# Mutating a nanobody against an Acinetobacter Knr4/Smi1-like protein

The target is an Acinetobacter Knr4/Smi1-like domain-containing protein: MHKTLYQALQVAFPELKDAPLPEEQDNFESLRLWLNQHYSNLQQLQMIDYRQNGIAECHRLQQLHIDLDELSNQIDAEMRAFFEMYEESDQEIDPEPAHAYDFEFTYSVVFNNIKMFIEPYDLALLVIEQENPYWMLVPNNEELIDRIITTFNEAFGNEEPMVLIE

The starting nanobody, numbered sequentially rather than by an antibody scheme: QVQLVESGGALVQPGGSLRLSCAASGFTSGFYRDSWYRQAPGKEREWVAAIGNIGGTKSYEDSVKGRFTISRDDARNTVYLQMNSLKPEDTAVYYCARVVYLSREIEEYWGQGTQVTVSS

Here is the predicted structure of the unmutated complex.
């Protein structure tokens, strides 16, 4: 089970093909350190400041000739535009009284913009669900993605489920 | 066909407990927040509790904190509201709502409601 996850990730990240597997394979911290041992393959979005989102550090994004400053600027623009639209709306969907900060909106803006910018490159975005979610980019191969998600969730998914962002 | 269906509303005595369910069907995965609202006779609909999808963050209206618990079962696409220590003022029709965040727009969906009556 855990070996199957590591083997699938070695396919997704060729730089890890010959990397020794951790002795503790049922430990998320060991997995995180192993994924990042050569290059930053696993990123994290920090909800205290959404601009700390891992985009600039992501190895896979650095290899794509994408203007990462433009991606970050688009995220900032959409954050501003959404708050303006929400404040002017007469919709009856007003959330709880403390709606100055909406986690699901922030996730949507960040991850949908990453998806938009990687669309030409046949990559998939995987997210590990938590308040400060982790994310990674893998080849857009349905069998590989299914193997990664299934084996990750069997090992870790009761607390930190992984999902494909479609 | 996108749908939210509430169930579990009943007549209970003060101090009793109920669990409401909201079954979601027809939705794709994505970014959304599920909420419970309630509307007592002659009053405006008011927010009760909410739970996020990706982060799972829970929030509650002050008068229900410590008595109500929102939760989600992703395998069943169902959101729950566990209501304990019920009071007559909790009497209302309870509605489930889902807000879906799309690129630069919001869609909202509502269930039909389930009646909760707290009376001796």

All structures and binding effects here are computed predictions, not measurements.

## F to N at position 31, Y to E at 32

Binder F31 sits against target Y107, S108, F111, N112 and I165, while Y32 grazes target E104. How do these mutations change binding?

They erode predicted binding, leaving no reliable pose. Small, polar asparagine probably suits this largely hydrophobic patch poorly, though either mutation could be responsible.

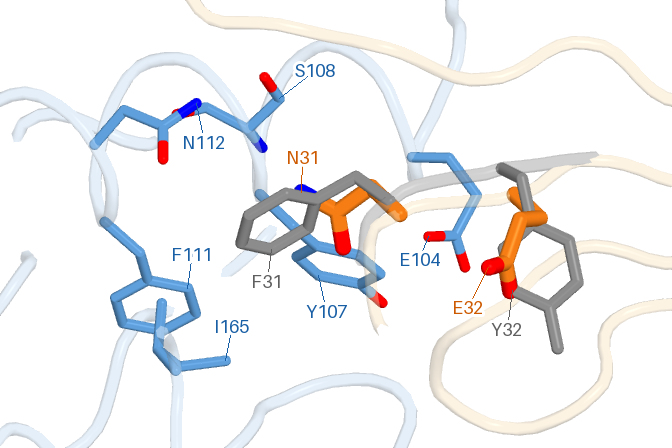
Mutations at 31 and 32 overlaid on the reference (old side chains gray, new orange), with target E104, Y107 and F111 in blue. The close-ups each come from a single predicted structure, whose polar contacts are dashed; the text counts only contacts that most of the models share.

## R to G at position 33, I to A at 106

Binder R33 has no steady partner, and I106 touches target Y86. Could this pair weaken the interaction?

Yes, weaker binding is predicted, with placement uncertain. Alanine may be too short to reach Y86, and glycine may loosen its loop.

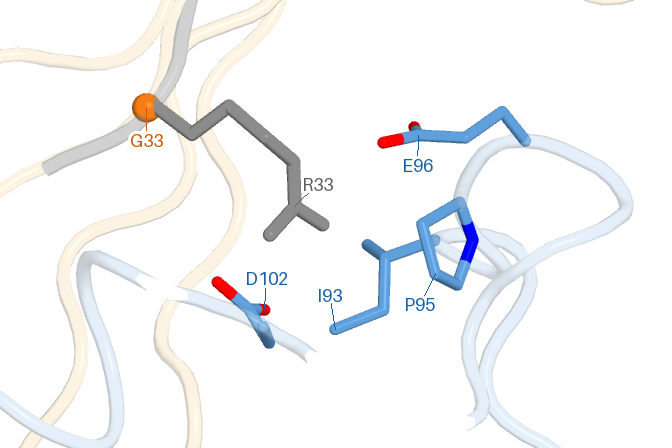
R to G at position 33, overlaid on the reference near target E96 and D102.

## I to V at position 106, E to D at 108

Binder I106 and E108 rest on target Y86 and I93, respectively. What is the effect of shortening both?

It is unfavourable: modelled binding suffers. No dependable pose emerges, so lost reach is only a possible explanation.

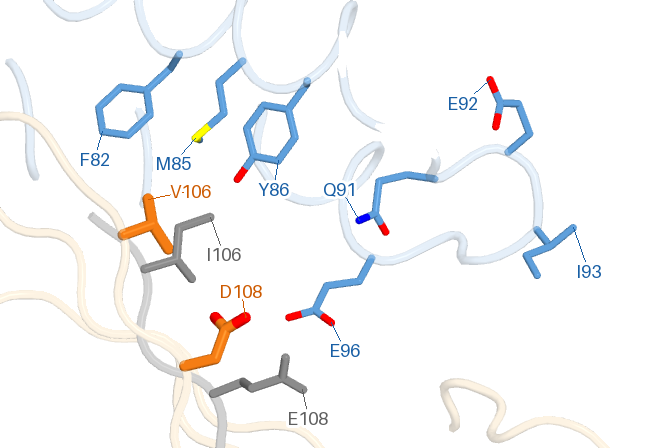
Mutations at 106 and 108, near target Y86 and I93.

## N to K at position 53, G to S at 55, Y to F at 101, L to S at 102

The backbones of binder N53 and G55 hydrogen-bond to target E104. Binder Y101 lies against target E104 and F105, and L102 skims target S108. Would these mutations help or hurt?

They help greatly in the prediction, and this design becomes the reference. Both backbone bonds persist. K53 adds a salt bridge to target E129, while S55 adds a hydrogen bond to E104 and meets target Y107 and E131. F101 keeps the ring's contacts, and S102 remains marginal. Elsewhere, binder R33 gains a salt bridge to target E96, and R104 loses one to target E78. A positive charge and a small hydrogen-bond donor plausibly suit this acidic surface, but no mutation can take sole credit.

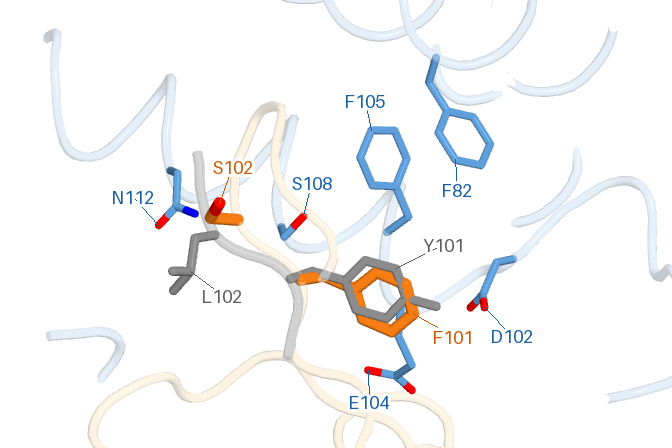
Mutations at 101 and 102, near target E104, F105 and S108.

## F to I at position 101, S to K at 103

Binder F101 contacts target E104 and F105, while S103 brushes target E78, F105, V109 and N112. What happens when both change?

Predicted binding deteriorates sharply, with no trustworthy pose. Isoleucine may fail to replace the ring's flat surface, or lysine may crowd the target helix.

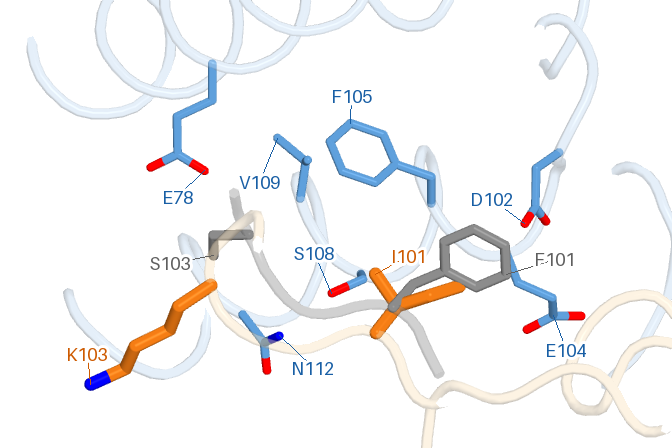
Mutations at 101 and 103, near target E78, E104 and F105.

## T to L at position 57, V to T at 99

Binder T57 hydrogen-bonds to target E131, and V99 scarcely reaches target D94. How does binding respond to this pair?

Predicted binding gets a boost, and both mutations join the reference. L57 lies against target F103 and E131, while T99 has no steady partner. Binder R33 and I106 lose packing against target E96 and I93, respectively. Covering F103 with a hydrophobic side chain may outweigh these losses and the missing hydrogen bond.

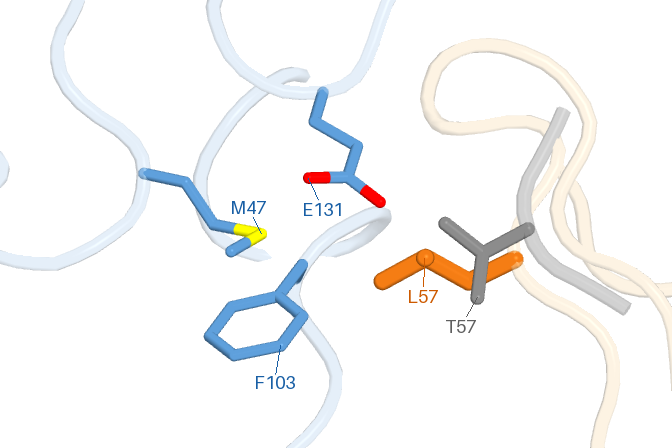
T to L at position 57, near target M47, F103 and E131.

## S to P at position 103, E to D at 108

Binder S103 only skims the target, and E108 now lacks a steady contact. Could these mutations weaken the interaction?

That is unlikely: computed binding stays similar, and the reference is retained. P103 meets target N112, and binder F101 gains a backbone hydrogen bond to target S108, but W47 loses packing against target E96. These shifts may cancel, while D108 remains unengaged.

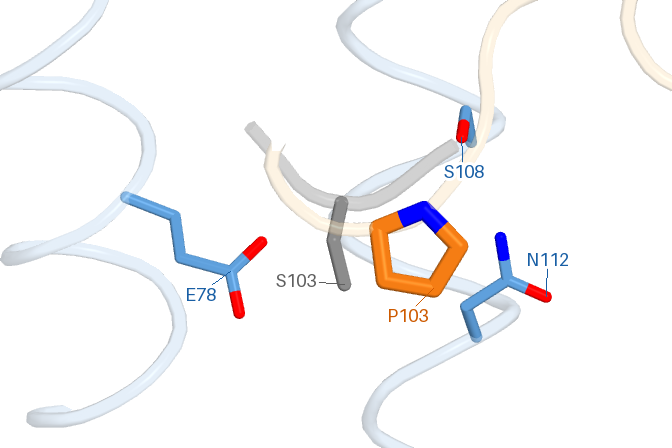
S to P at position 103, near target E78, S108 and N112.

## F to M at position 31, G to L at 52

Binder F31 occupies the patch around target Y107 and F111, and G52 grazes target E104. How would you characterise this change?

It is very unfavourable for predicted binding, and the pose is unresolved. Methionine lacks the ring, and leucine may not fit beside E104.

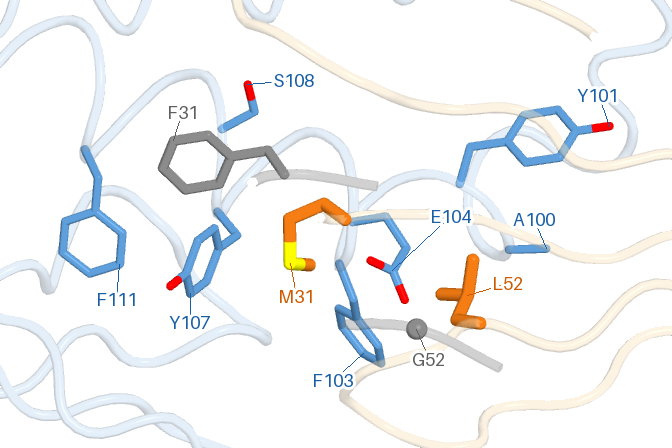
Mutations at 31 and 52, near target E104, Y107 and F111.

## K to N at position 53, S to G at 55, L to R at 57, F to Y at 101

Binder K53, S55, L57 and F101 engage target E129, E104, F103 and F105, respectively. Does replacing them help or hurt?

It hurts modelled binding badly, leaving no clear pose. Three mutations restore starting residues, probably surrendering earlier gains, while arginine puts charge where leucine packed.

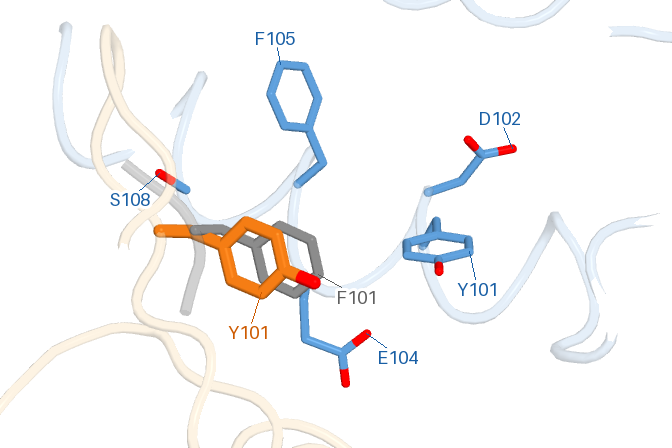
F to Y at position 101, near target D102, E104 and F105.

## K to S at position 53, F to Y at 101, S to L at 102, S to R at 103

Binder K53 pairs with target E129, F101 covers target D102, E104 and F105, and both serines touch lightly. What becomes of binding with these mutations?

It is expected to deteriorate greatly. R103 bridges to target E78 and touches M116, the tyrosine still packs, and L102 stays peripheral. However, S53 loses the bonds to target E104 and E129, and binder R33 loses its bridge to D102. Those losses may dominate.

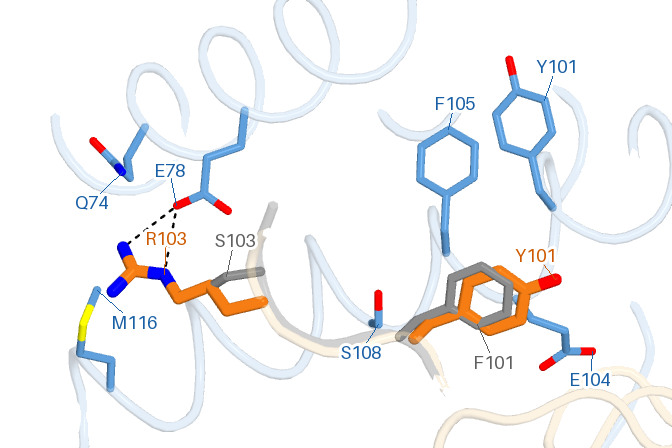
Mutations at 101 and 103, near target E78, F105 and M116.

## S to H at position 55, L to K at 57

Binder S55 hydrogen-bonds to target E104, and L57 rests on target F103 and E131. How do these replacements alter binding?

They severely erode predicted binding. H55 packs more widely but keeps only the backbone bond to E104, and K57 merely grazes target H99. Binder R104 gains a bridge to target E78, while R72 loses one to target E129. Losing both serine's hydroxyl and leucine's packing is a likely cause.

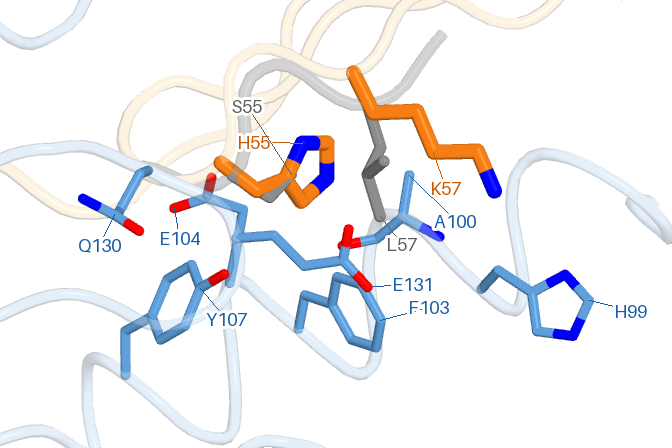
Mutations at 55 and 57, near target H99, F103 and E104.

## F to M at position 31, K to H at 53, S to E at 55, S to V at 103

Binder F31, K53 and S55 engage target F111, E129 and E104, respectively, while S103 is peripheral. Might this set weaken the interaction?

Yes, a large loss is predicted, without a credible pose. Glutamate beside E104 may be repelled, and mostly neutral histidine is a doubtful substitute for lysine.

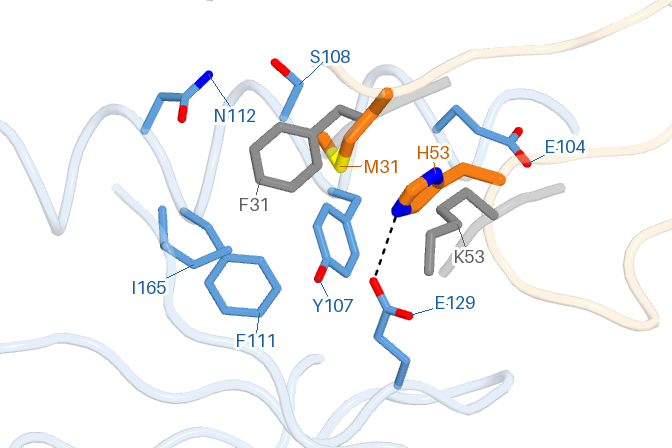
Mutations at 31 and 53, near target E104, F111 and E129.

## F to Y at position 31, G to V at 52, L to N at 57, F to Y at 101

Binder F31, L57 and F101 all touch target aromatic rings, and G52 borders target E104. What effect do these mutations have?

A strongly unfavourable one: computed binding suffers and placement is uncertain. Added polarity may disturb the hydrophobic contacts, or valine may crowd E104.

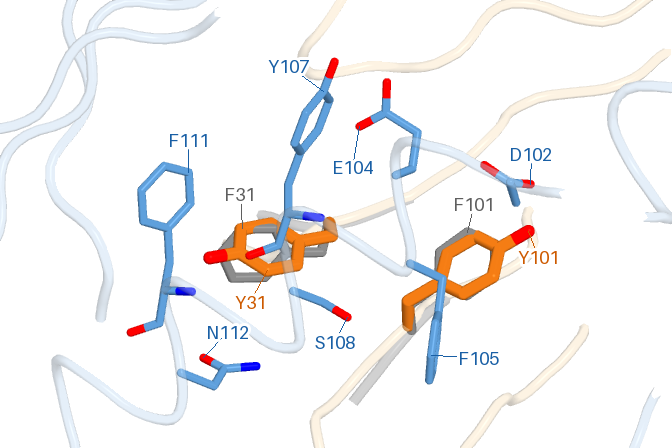
F to Y at positions 31 and 101, overlaid on the reference near target F105, Y107 and F111.

## R to Y at position 33, S to N at 55

Binder R33 forms a salt bridge with target D102, and S55 bonds to target E104. Would this pair help or hurt?

It hurts predicted binding greatly. Y33 meets target A100 and Y101, and N55 hydrogen-bonds to target Y107, but neither keeps its acidic partner. Binder R72 also loses its bridge to target E129. The new contacts apparently cannot compensate.

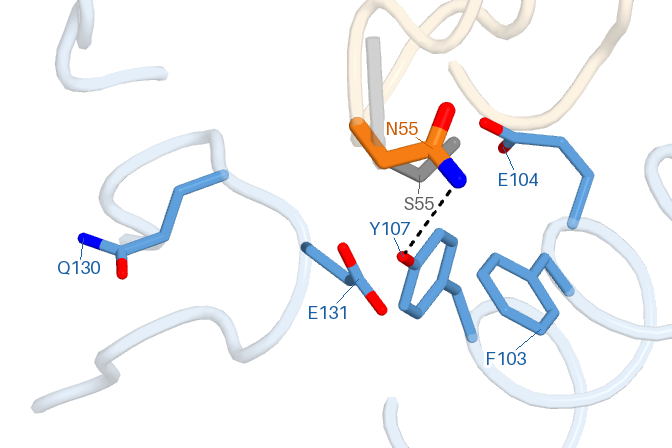
S to N at position 55, near target E104, Y107 and E131.

## F to Y at position 31, S to G at 55, S to V at 59, R to K at 104

Binder F31 and S55 share target Y107, S59 brushes target A98, and R104 leans on target E78. What happens when all four change?

Modelled binding deteriorates steeply, with no settled pose. Removing the serine hydroxyl that bonds to target E104 is one suspect among several.

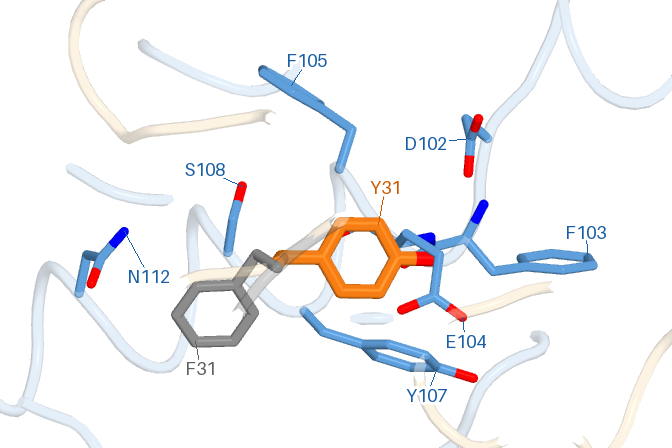
F to Y at position 31, overlaid on the reference near target Y107, S108 and N112.

## S to T at position 55, S to N at 102

Binder S55 engages target E104 and Y107, while S102 skims target S108 and N112. How do these modest mutations change binding?

They erode predicted binding. T55 keeps serine's contacts, N102 has no steady partner, and binder R104 gains a bridge to target E78. The contacts do not explain the decline.

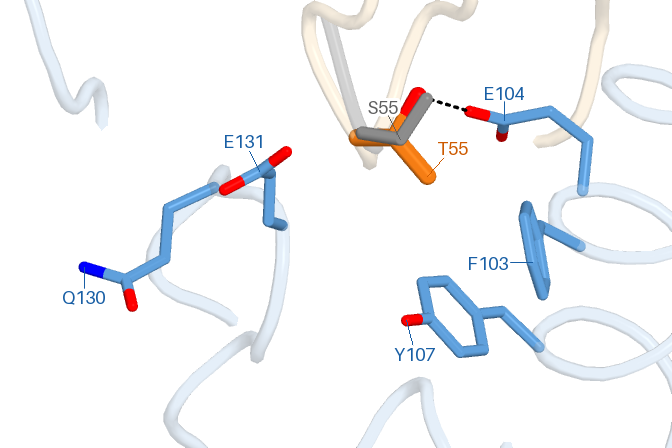
S to T at position 55, near target E104 and Y107.

## K to S at position 53, S to G at 55

The side chains of binder K53 and S55 bond to target E129 and E104, respectively. Could trimming them weaken the interaction?

Yes, predicted binding falls a long way, leaving no reliable pose. This suggests that at least one of these side chains matters greatly.

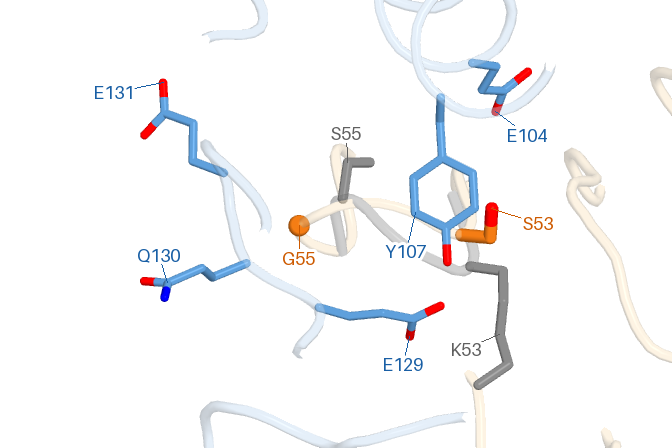
Mutations at 53 and 55, near target E104 and E129.

## What the target wants from a binder

The best design carries K53, S55, L57, T99, F101 and S102. It is predicted to bind far better than the start, with moderate confidence in its interface.

Its sequence is: QVQLVESGGALVQPGGSLRLSCAASGFTSGFYRDSWYRQAPGKEREWVAAIGKISGLKSYEDSVKGRFTISRDDARNTVYLQMNSLKPEDTAVYYCARTVFSSREIEEYWGQGTQVTVSS

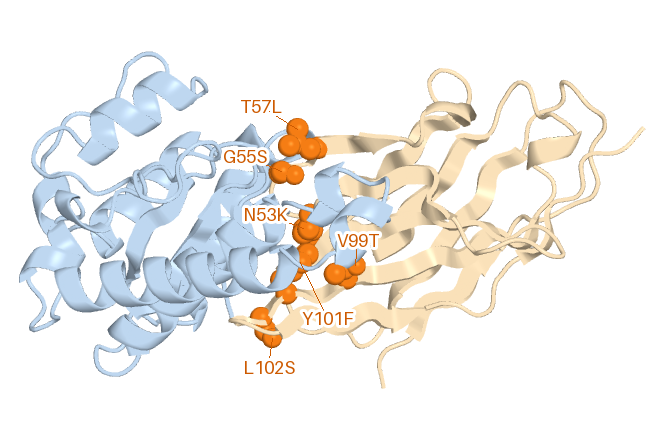
The final complex, with the target pale blue, the binder pale orange and mutated side chains as orange spheres.

The predictions favour a CDR2 loop whose backbone at positions 53 to 55 grips target E104, with I54 also bonding to the backbone of target Q130. They prefer lysine at 53 for target E129, a small serine hydroxyl at 55 for E104, and arginine at 33 for target D102.

Around these polar contacts, they favour hydrophobic side chains: phenylalanine at 31 against target Y107 and F111, leucine at 57 against target F103, and phenylalanine at 101 against target F105.

They argue against enlarging binder G52, replacing K53 or S55, removing either phenylalanine ring, or making those hydrophobic positions more polar. Because every trial combines mutations, each single-position preference remains an inference.